# Nanobody design against dihydroneopterin triphosphate 2'-epimerase

Target, dihydroneopterin triphosphate 2'-epimerase: MAQPAAIIRIKNLRLRTFIGIKEEEINNRQDIVINVTIHYPADKARTSEDINDALNYRTVTKNIIQHVENNRFSLLEKLTQDVLDIAREHHWVTYAEVEIDKLHALRYADSVSMTLSWQR

Starting nanobody, numbered sequentially rather than by an antibody scheme: QVKLQQSGGGLVQPGGSLRLSCAASESIFSTSLMGWYRQAPGNQRELVATINTSGIPFYADSVKGRFTISRDNAKNTVYLQMNNLEPGDTAVYYCNLKYVDDDLNRHEYWGQGTQVTVSS

Predicted complex (target, then binder):
Amino acid sequence: MAQPAAIIRIKNLRLRTFIGIKEEEINNRQDIVINVTIHYPADKARTSEDINDALNYRTVTKNIIQHVENNRFSLLEKLTQDVLDIAREHHWVTYAEVEIDKLHALRYADSVSMTLSWQR
Amino acid sequence: QVKLQQSGGGLVQPGGSLRLSCAASESIFSTSLMGWYRQAPGNQRELVATINTSGIPFYADSVKGRFTISRDNAKNTVYLQMNNLEPGDTAVYYCNLKYVDDDLNRHEYWGQGTQVTVSS
């Protein structure tokens, strides 16, 4: 039996930031939605009930907010990669995936999204 | 109560180098986004660089390749190495700390400012 990994998802984190190269994008914040998936071994946390044995998703969320809200991004690829680097930082992480939606990028579409992933 | 104590700066000739330092009074430094901003006379304060808790830097286009931001969490200190300085870099430089708490409230603290003058 393969060792089971726990999966934590941060679902639909809604933030505003500068993203894009057009004049209006440089001067105006846009709504984005961030979805994060993280795999880690939860064997100890499932039985010990010790918070030091669990991945701290609150810390991941706080670090994403701080980074994304306070910087100016040109490329969705760079924004998404930076968030992925935050999500995969803890040495327990074996897989991470980040999807970021630009909600108002296209008039007749709900969003344009970028997804990047990383595996140990 | 977070205090940010800046040091460094001064008068330098074009092409010269300076290193700015900013020490925080509290351990929340290690969980915070650190940054440098600058304000020239008659202008609005502008972002120069940030560095997040993971050490991922961000730079304004005007300073890329010339300035390097770094942090030392053991000393609660952020640095800005400024190389190949130009007269347009003349400004008061401010250290900034941005922190998101466990309730997702945003907090911000500023240093006292350090004058940098690039003049022949």
């Amino acid at each position: 039996m393969a060792q089971p990994a726990a999966i934590i998802r941060i679902k639909n984190l809604r933030l505003r930031t500068f993203i894009g190269i057009k004049e209006e994008e440089i001067n105006n914040r846009q709504d984005i939605v961030i979805n994060v998936t993280i795999h880690y071994p939860a064997d100890k946390a499932r039985t010990s009930e010790d918070i030091n044995d669990a991945l701290n998703y609150r810390t991941v969320t706080k670090n994403i907010i701080q980074h994304v809200e306070n910087n100016r991004f040109s490329l969705l690829e760079k924004l998404t990669q930076d968030v992925l680097d935050i999500a995969r930082e803890h040495h327990w992480v074996t897989y991470a995936e980040v999807e970021i939606d630009k909600l108002h990028a296209l008039r007749y579409a709900d969003s344009v999204s970028m997804t990047l992933s990383w595996q140990r | 109560q977070v205090k940010l104590q800046q040091s460094g700066g001064g008068l330098v000739q074009p092409g010269g180098s300076l290193r700015l330092s900013c020490a925080a009074s509290e351990s929340i430094f290690s969980t915070s986004l650190m940054g440098w901003y600058r304000q020239a006379p008659g202008n609005q304060r502008e972002l120069v660089a940030t560095i997040n808790t993971s050490g991922i830097p961000f730079y304004a286009d005007s300073v890329k390749g010339r300035f390097t931001i770094s942090r030392d969490n053991a000393k609660n200190t952020v640095y800005l190495q400024m190389n190949n300085l130009e007269p347009g870099d003349t400004a008061v430089y401010y250290c900034n700390l941005k922190y998101v708490d466990d309730d997702l409230n945003r907090h911000e603290y500023w240093g006292q400012g350090t004058q940098v003058t690039v003049s022949s």

All structures and binding outcomes here are computed, and only experiments could confirm them.

## CDR3 and CDR2 along the target helix

Step 1 is K98F, in CDR3, where the binder's Lys98 rests against target Asn70. Evaluation predicts that the change helps binding. Phe98 keeps Asn70 and adds target Gln66, perhaps because a flat, uncharged ring lies well against these amides. In CDR2, Phe58 gains target His67, Phe73 and Lys78, while the binder's Asn52 and Thr53 lose hydrogen bonds. This variant becomes the incumbent.

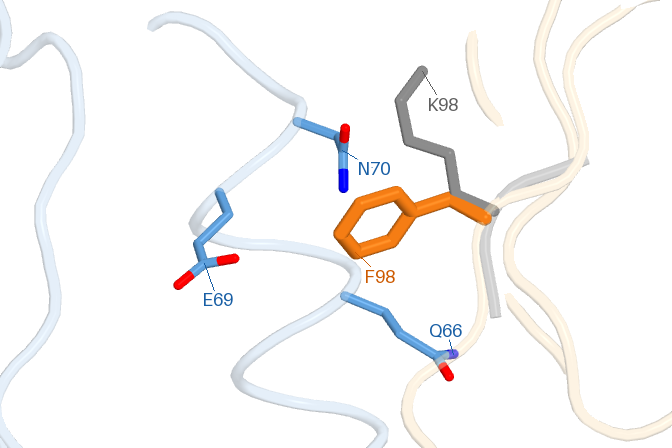
K98F beside target Gln66, Glu69 and Asn70, with the old side chain gray, the new one orange and target residues blue. Dashes in these pictures mark polar contacts in a single prediction; the discussion ignores those that don't recur across predictions.

Step 2, F58N, replaces the CDR2 ring lying against target His67, Asn71, Phe73 and Lys78. When it enters the incumbent, predicted binding is essentially unchanged. Asn58 keeps only Asn71, but the binder's Asn52 and Thr53 recover their hydrogen bonds, which may offset the lost packing. The incumbent keeps Phe58.

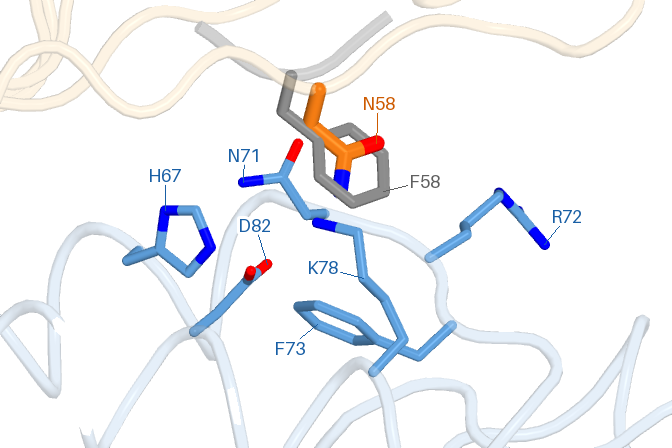
F58N with target His67, Asn71, Arg72, Phe73, Lys78 and Asp82.

Step 3 is D102Y. In CDR3, Asp102 forms a salt bridge with target Lys62 and meets target Arg58 through packing and a backbone hydrogen bond. If we introduce tyrosine, we see far looser modelled binding. The pose shifts, Tyr102 makes only a backbone hydrogen bond to Lys62, and binder Thr50 loses target Asn71. This basic patch probably needs a negative partner, and Asp102 stays.

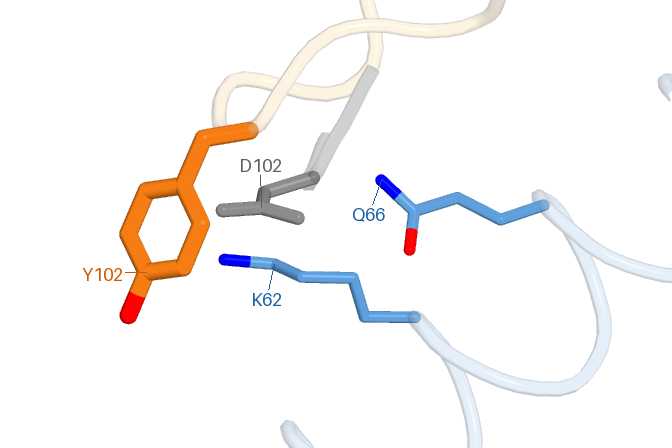
D102Y with target Lys62 and Gln66, the old binder laid onto the new pose.

Step 4, Y99L, changes a CDR3 residue that only grazes target Gln66. The prediction flags it as probably indistinguishable from the incumbent. Leu99 is just as peripheral, suggesting that the ring adds little to the interface. The change is not kept.

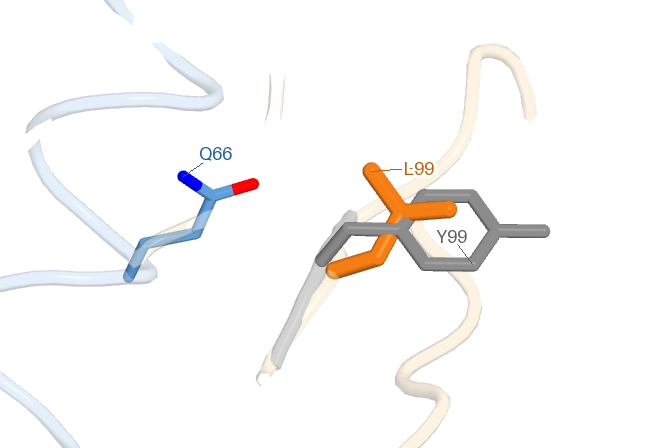
Y99L beside target Gln66.

Step 5 is L33A/T50Q/F98G/L104N. Leu33 in CDR1 and Phe98 lie against target Gln66 and Asn70, Thr50 in CDR2 hydrogen-bonds to target Asn71, and Leu104 in CDR3 touches target Thr61. Computed verdict: a large loss. No reliable pose emerges. Stripping so much nonpolar surface is a plausible cause, though no single change can be blamed. The set is dropped.

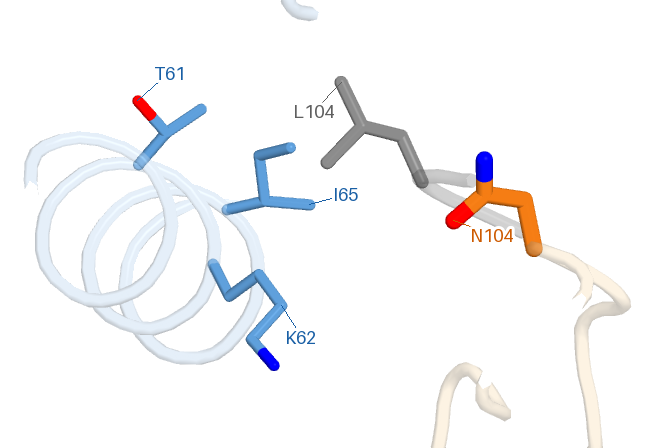
L104N with target Thr61, Lys62 and Ile65, the variant laid onto the earlier pose.

Step 6 is N52S, in CDR2, where Asn52 brushes target Ile86. Introduced into this binder, it is predicted to be neutral. Ser52 has no lasting contact, while binder Ile56 and Phe58 pick up target Asp85 and Arg72, respectively. The amide seems dispensable here, but the incumbent stands.

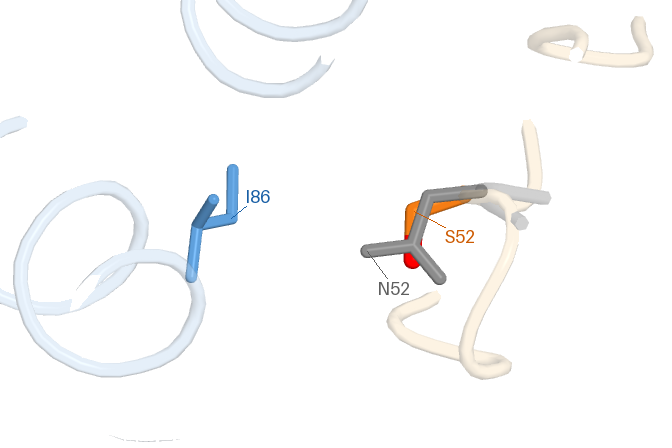
N52S beside target Ile86.

## CDR3 charges and neighboring positions

Step 7, D102I, returns to the aspartate that engages target Arg58 and Lys62. On evaluation, it badly hurts predicted binding and is discarded. The binder cannot be placed with confidence. Both aromatic and aliphatic replacements fare poorly, supporting the inference that the carboxylate matters.

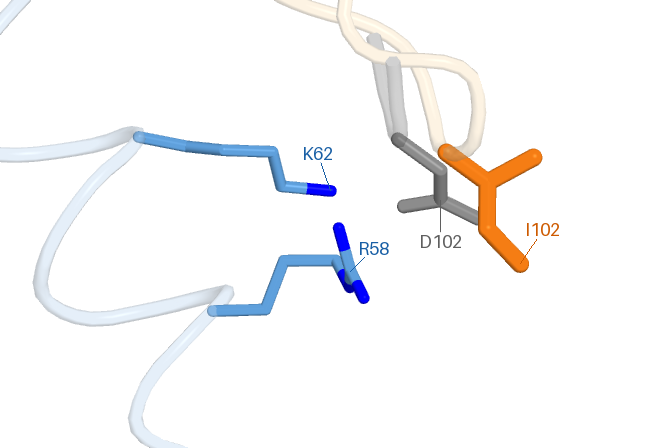
D102I with target Arg58 and Lys62, the variant laid onto the earlier pose.

Step 8 is L33A/D101N/D102T/L104A. Leu33 covers target Gln66 and Asn70, Asp101 skims target Lys62, Asp102 pairs with that lysine, and Leu104 meets target Thr61. When these changes enter the incumbent, modelled binding is greatly weakened, and no dependable pose remains. Losing Asp102 could be enough, judging from its single replacements, but the other changes may contribute. None is kept.

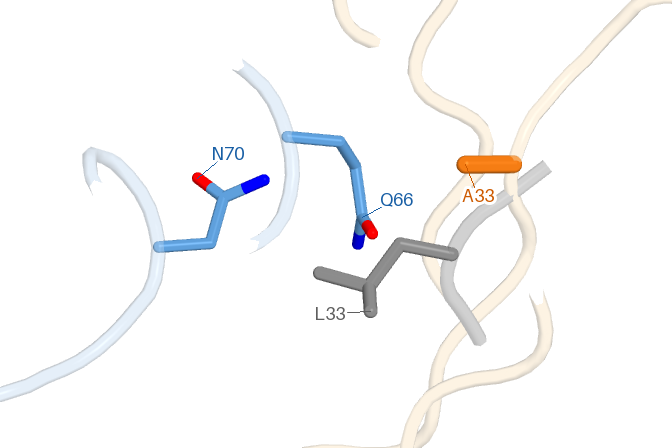
L33A with target Gln66 and Asn70.

Step 9, R106G, removes the CDR3 arginine that forms a salt bridge with target Glu69. If we make this change, the prediction shows much looser binding, with no settled pose. Glycine both deletes the charge pair and makes the backbone more flexible, and either could be responsible. Arg106 stays.

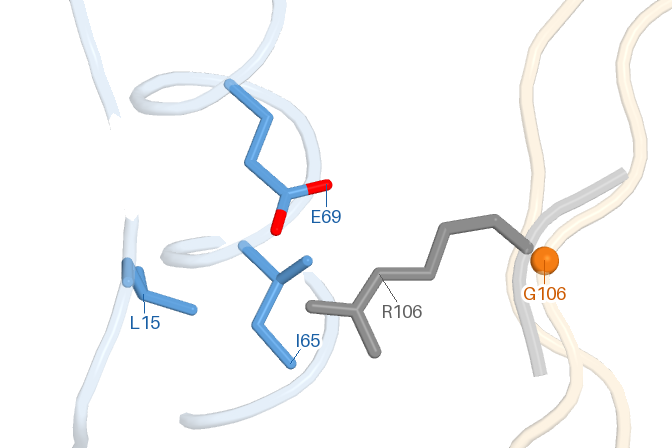
R106G with target Leu15, Ile65 and Glu69, the variant laid onto the earlier pose.

Step 10, Y99F, takes the hydroxyl off a residue at the fringe of target Gln66. It is flagged as probably level with the incumbent in predicted binding. Phe99 remains marginal, and binder Phe58 gains target Arg72. As with leucine, the position appears tolerant. Tyr99 is retained.

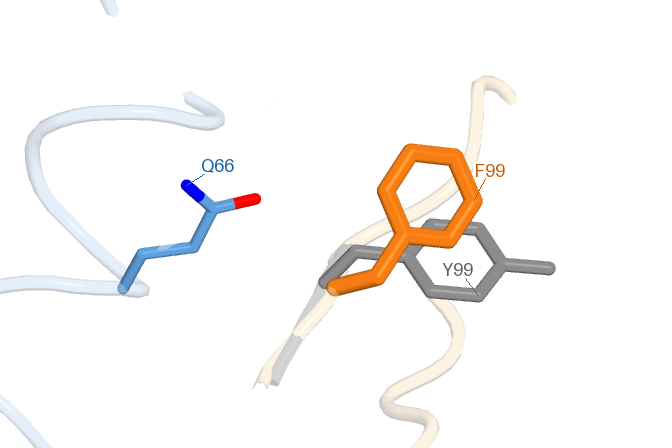
Y99F beside target Gln66.

## The surface around target Gln66, Asn70 and Asn71

Step 11 is T50S/S54N/F98E/V100D. In CDR2, Thr50 and Ser54 hydrogen-bond to target Asn71 and Glu89, respectively. Phe98 covers target Gln66 and Asn70, while Val100 nestles among target Lys62, Ile65 and Gln66. Predicted verdict: a heavy loss. The complex has no trustworthy geometry. Acids in place of nonpolar side chains may be costly to bury, especially near target Glu69, but their effect is not isolated. The incumbent stands.

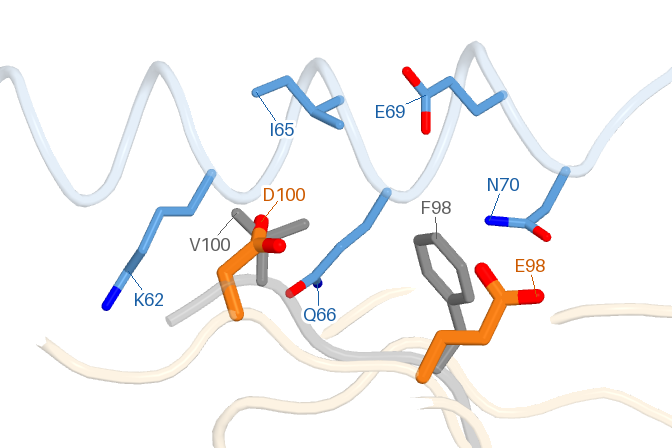
V100D/F98E with target Lys62, Ile65, Gln66, Glu69 and Asn70, the variant laid onto the earlier pose.

Step 12 is L33I/T50N/S54H/D101N. Leu33 sits against target Gln66 and Asn70, Thr50 and Ser54 bond to target Asn71 and Glu89, and Asp101 hardly reaches target Lys62. In this binder, the set is a major setback for computed binding and is dropped. Ile33 keeps the same partners, but Asn50 bonds instead to the target's Asn70 backbone, and His54 loses the Glu89 bond. Binder Phe58 also leaves target His67, Phe73 and Lys78. Disturbed CDR2 contacts are a plausible shared cause.

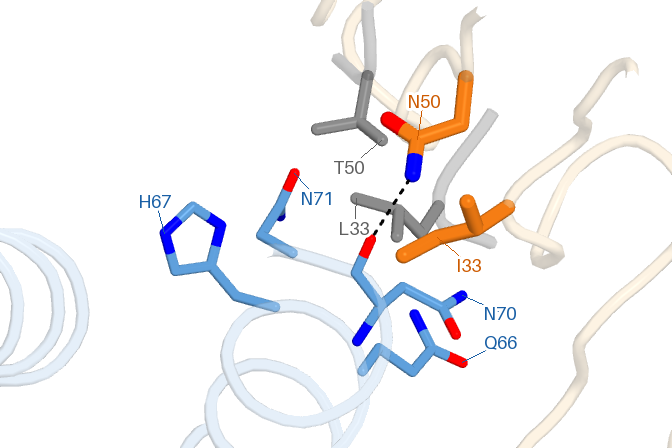
L33I/T50N with target Gln66, His67, Asn70 and Asn71.

Step 13 is L33G/F98L/Y99A/L104F. Leu33 and Phe98 share target Gln66 and Asn70, Tyr99 grazes that glutamine, and Leu104 touches target Thr61. Evaluated together, the changes sharply hurt predicted binding. Leu98 keeps its partners and Phe104 spreads over target Arg58, Thr61, Lys62 and Ile65. However, Gly33 retains almost no contact, Ala99 has none that lasts, and Thr50 loses target Asn71. Extra packing at the edge apparently cannot repay losses at the center. Nothing carries forward.

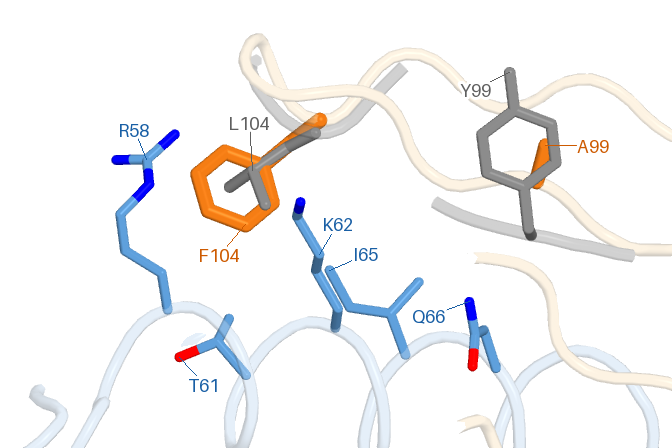
L104F/Y99A with target Arg58, Thr61, Lys62, Ile65 and Gln66.

Step 14 is N52A/P57T/F58N/F98Q. Asn52 brushes target Ile86, and Pro57 has no stable partner. Phe58 lies on target His67, Asn71, Phe73 and Lys78, and Phe98 on target Gln66 and Asn70. When the set is introduced, expected binding stays about the same, so the incumbent remains. Gln98 hydrogen-bonds to target Asn70, and binder Ile56 gains target His67, Asp82 and Asp85. These gains may balance the missing rings and Ser54's lost bond to target Glu89.

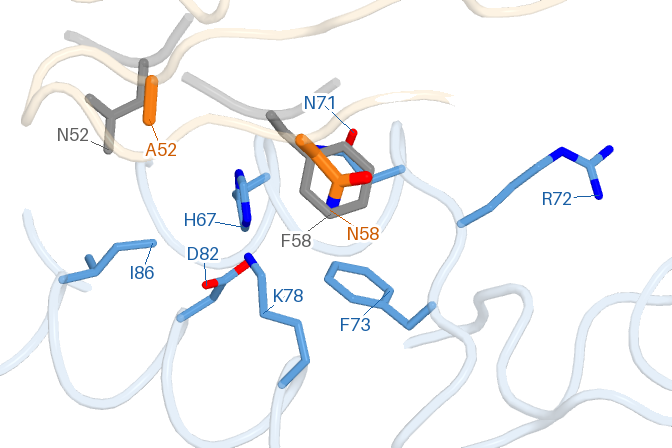
F58N/N52A with target His67, Asn71, Arg72, Phe73, Lys78, Asp82 and Ile86.

## The CDR3 tip and the other loops

Step 15, F98L/V100W/D102Y/L104P, alters CDR3 residues that together contact target Arg58, Thr61, Lys62, Ile65, Gln66 and Asn70. If we introduce it, we see far looser predicted binding and no credible pose. D102Y is already damaging alone, while tryptophan may crowd the helix and proline may distort the loop. The set is discarded.

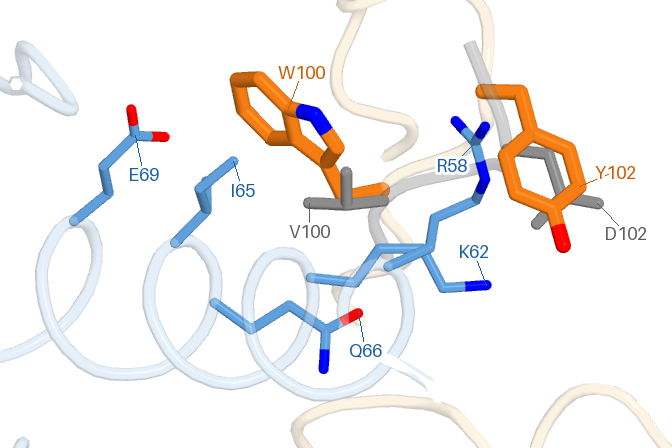
V100W/D102Y with target Arg58, Lys62, Ile65, Gln66 and Glu69, the variant laid onto the earlier pose.

Step 16, D101Y, replaces an aspartate in only glancing contact with target Lys62. The prediction flags it as probably far looser than the incumbent, and the binder's placement is uncertain. The contacts do not explain this. Asp101, which stays, might shape the loop or supply negative charge near the basic patch.

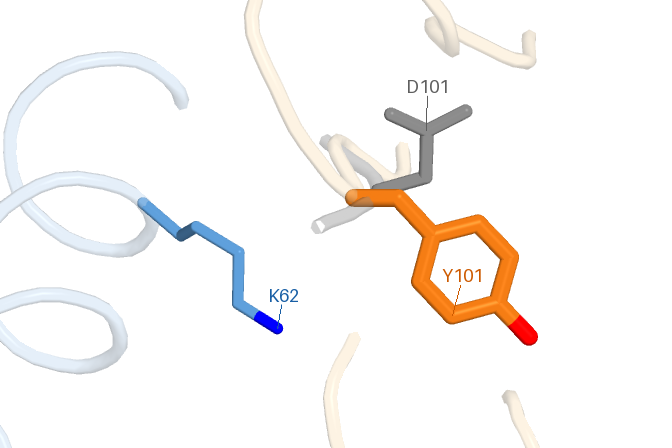
D101Y with target Lys62, the variant laid onto the earlier pose.

Step 17 is T31E/M34I/P57T/F58N, across CDR1 and CDR2. Thr31 makes a backbone hydrogen bond to target Gln66, Met34 and Pro57 lack steady partners, and Phe58 rests on target His67, Asn71, Phe73 and Lys78. Computed verdict: a gain, and the variant becomes the incumbent.

Glu31 keeps the backbone bond, Ile34 stays off the interface, and Thr57 skims target Lys78. Asn58 now hydrogen-bonds to target Asn71 and the backbone of target Arg72. Binder Asn52 and Ile56 gain target His67, and Phe98 reaches target Glu69. A better polar fit in CDR2 may be the reason, but F58N is neutral alone and alongside P57T in step 14, so the credit belongs to the combination.

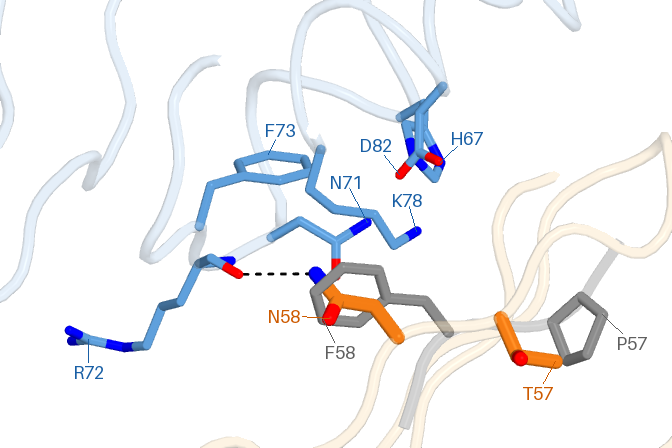
F58N/P57T with target His67, Asn71, Arg72, Phe73, Lys78 and Asp82.

Step 18 is V100H. Val100 fits against target Lys62, Ile65 and Gln66, with a backbone hydrogen bond to the last. Introduced into the new incumbent, histidine is a severe setback for predicted binding. His100 retains only packing with Gln66, binder Asn58 loses its hydrogen bonds, and Phe98 leaves target Gln66. The larger, polar ring probably fits poorly and unsettles the other contacts. Val100 stays.

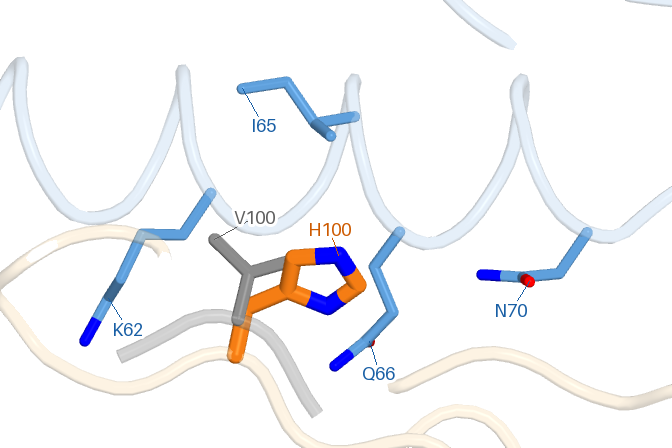
V100H with target Lys62, Ile65, Gln66 and Asn70.

## The whole interface

The best design comes from step 17. It carries T31E/M34I/P57T/F58N/K98F and is predicted to bind far better than the start.

Final sequence: QVKLQQSGGGLVQPGGSLRLSCAASESIFSESLIGWYRQAPGNQRELVATINTSGITNYADSVKGRFTISRDNAKNTVYLQMNNLEPGDTAVYYCNLFYVDDDLNRHEYWGQGTQVTVSS

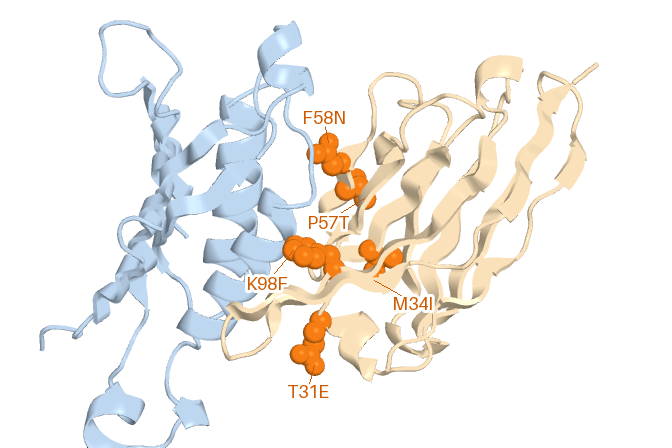
The final complex, target pale blue and binder pale orange, with side chains that differ from the start as orange spheres.

The predictions favor a binder that covers the target helix around Gln66, with complementary charges on either side: Asp102 facing target Arg58 and Lys62, and Arg106 facing target Glu69. They favor compact, nonpolar Val100 against the helix, with Leu33 and Phe98 over target Gln66 and Asn70. Phenylalanine beats lysine at binder position 98, although glutamine is tolerated in one combination.

In CDR2, the favored side chains are small hydrogen-bonding ones: Thr50 and Asn58 toward target Asn71, and Ser54 toward target Glu89. That preference rests on combined changes and is less certain. Binder positions 52 and 99 tolerate the single replacements tried.

The predictions argue against removing the CDR3 charges, putting a bulky or polar residue at position 100, or cutting away several packing side chains at once. They also favor keeping Asp101, since a residue with little target contact is not necessarily free to change.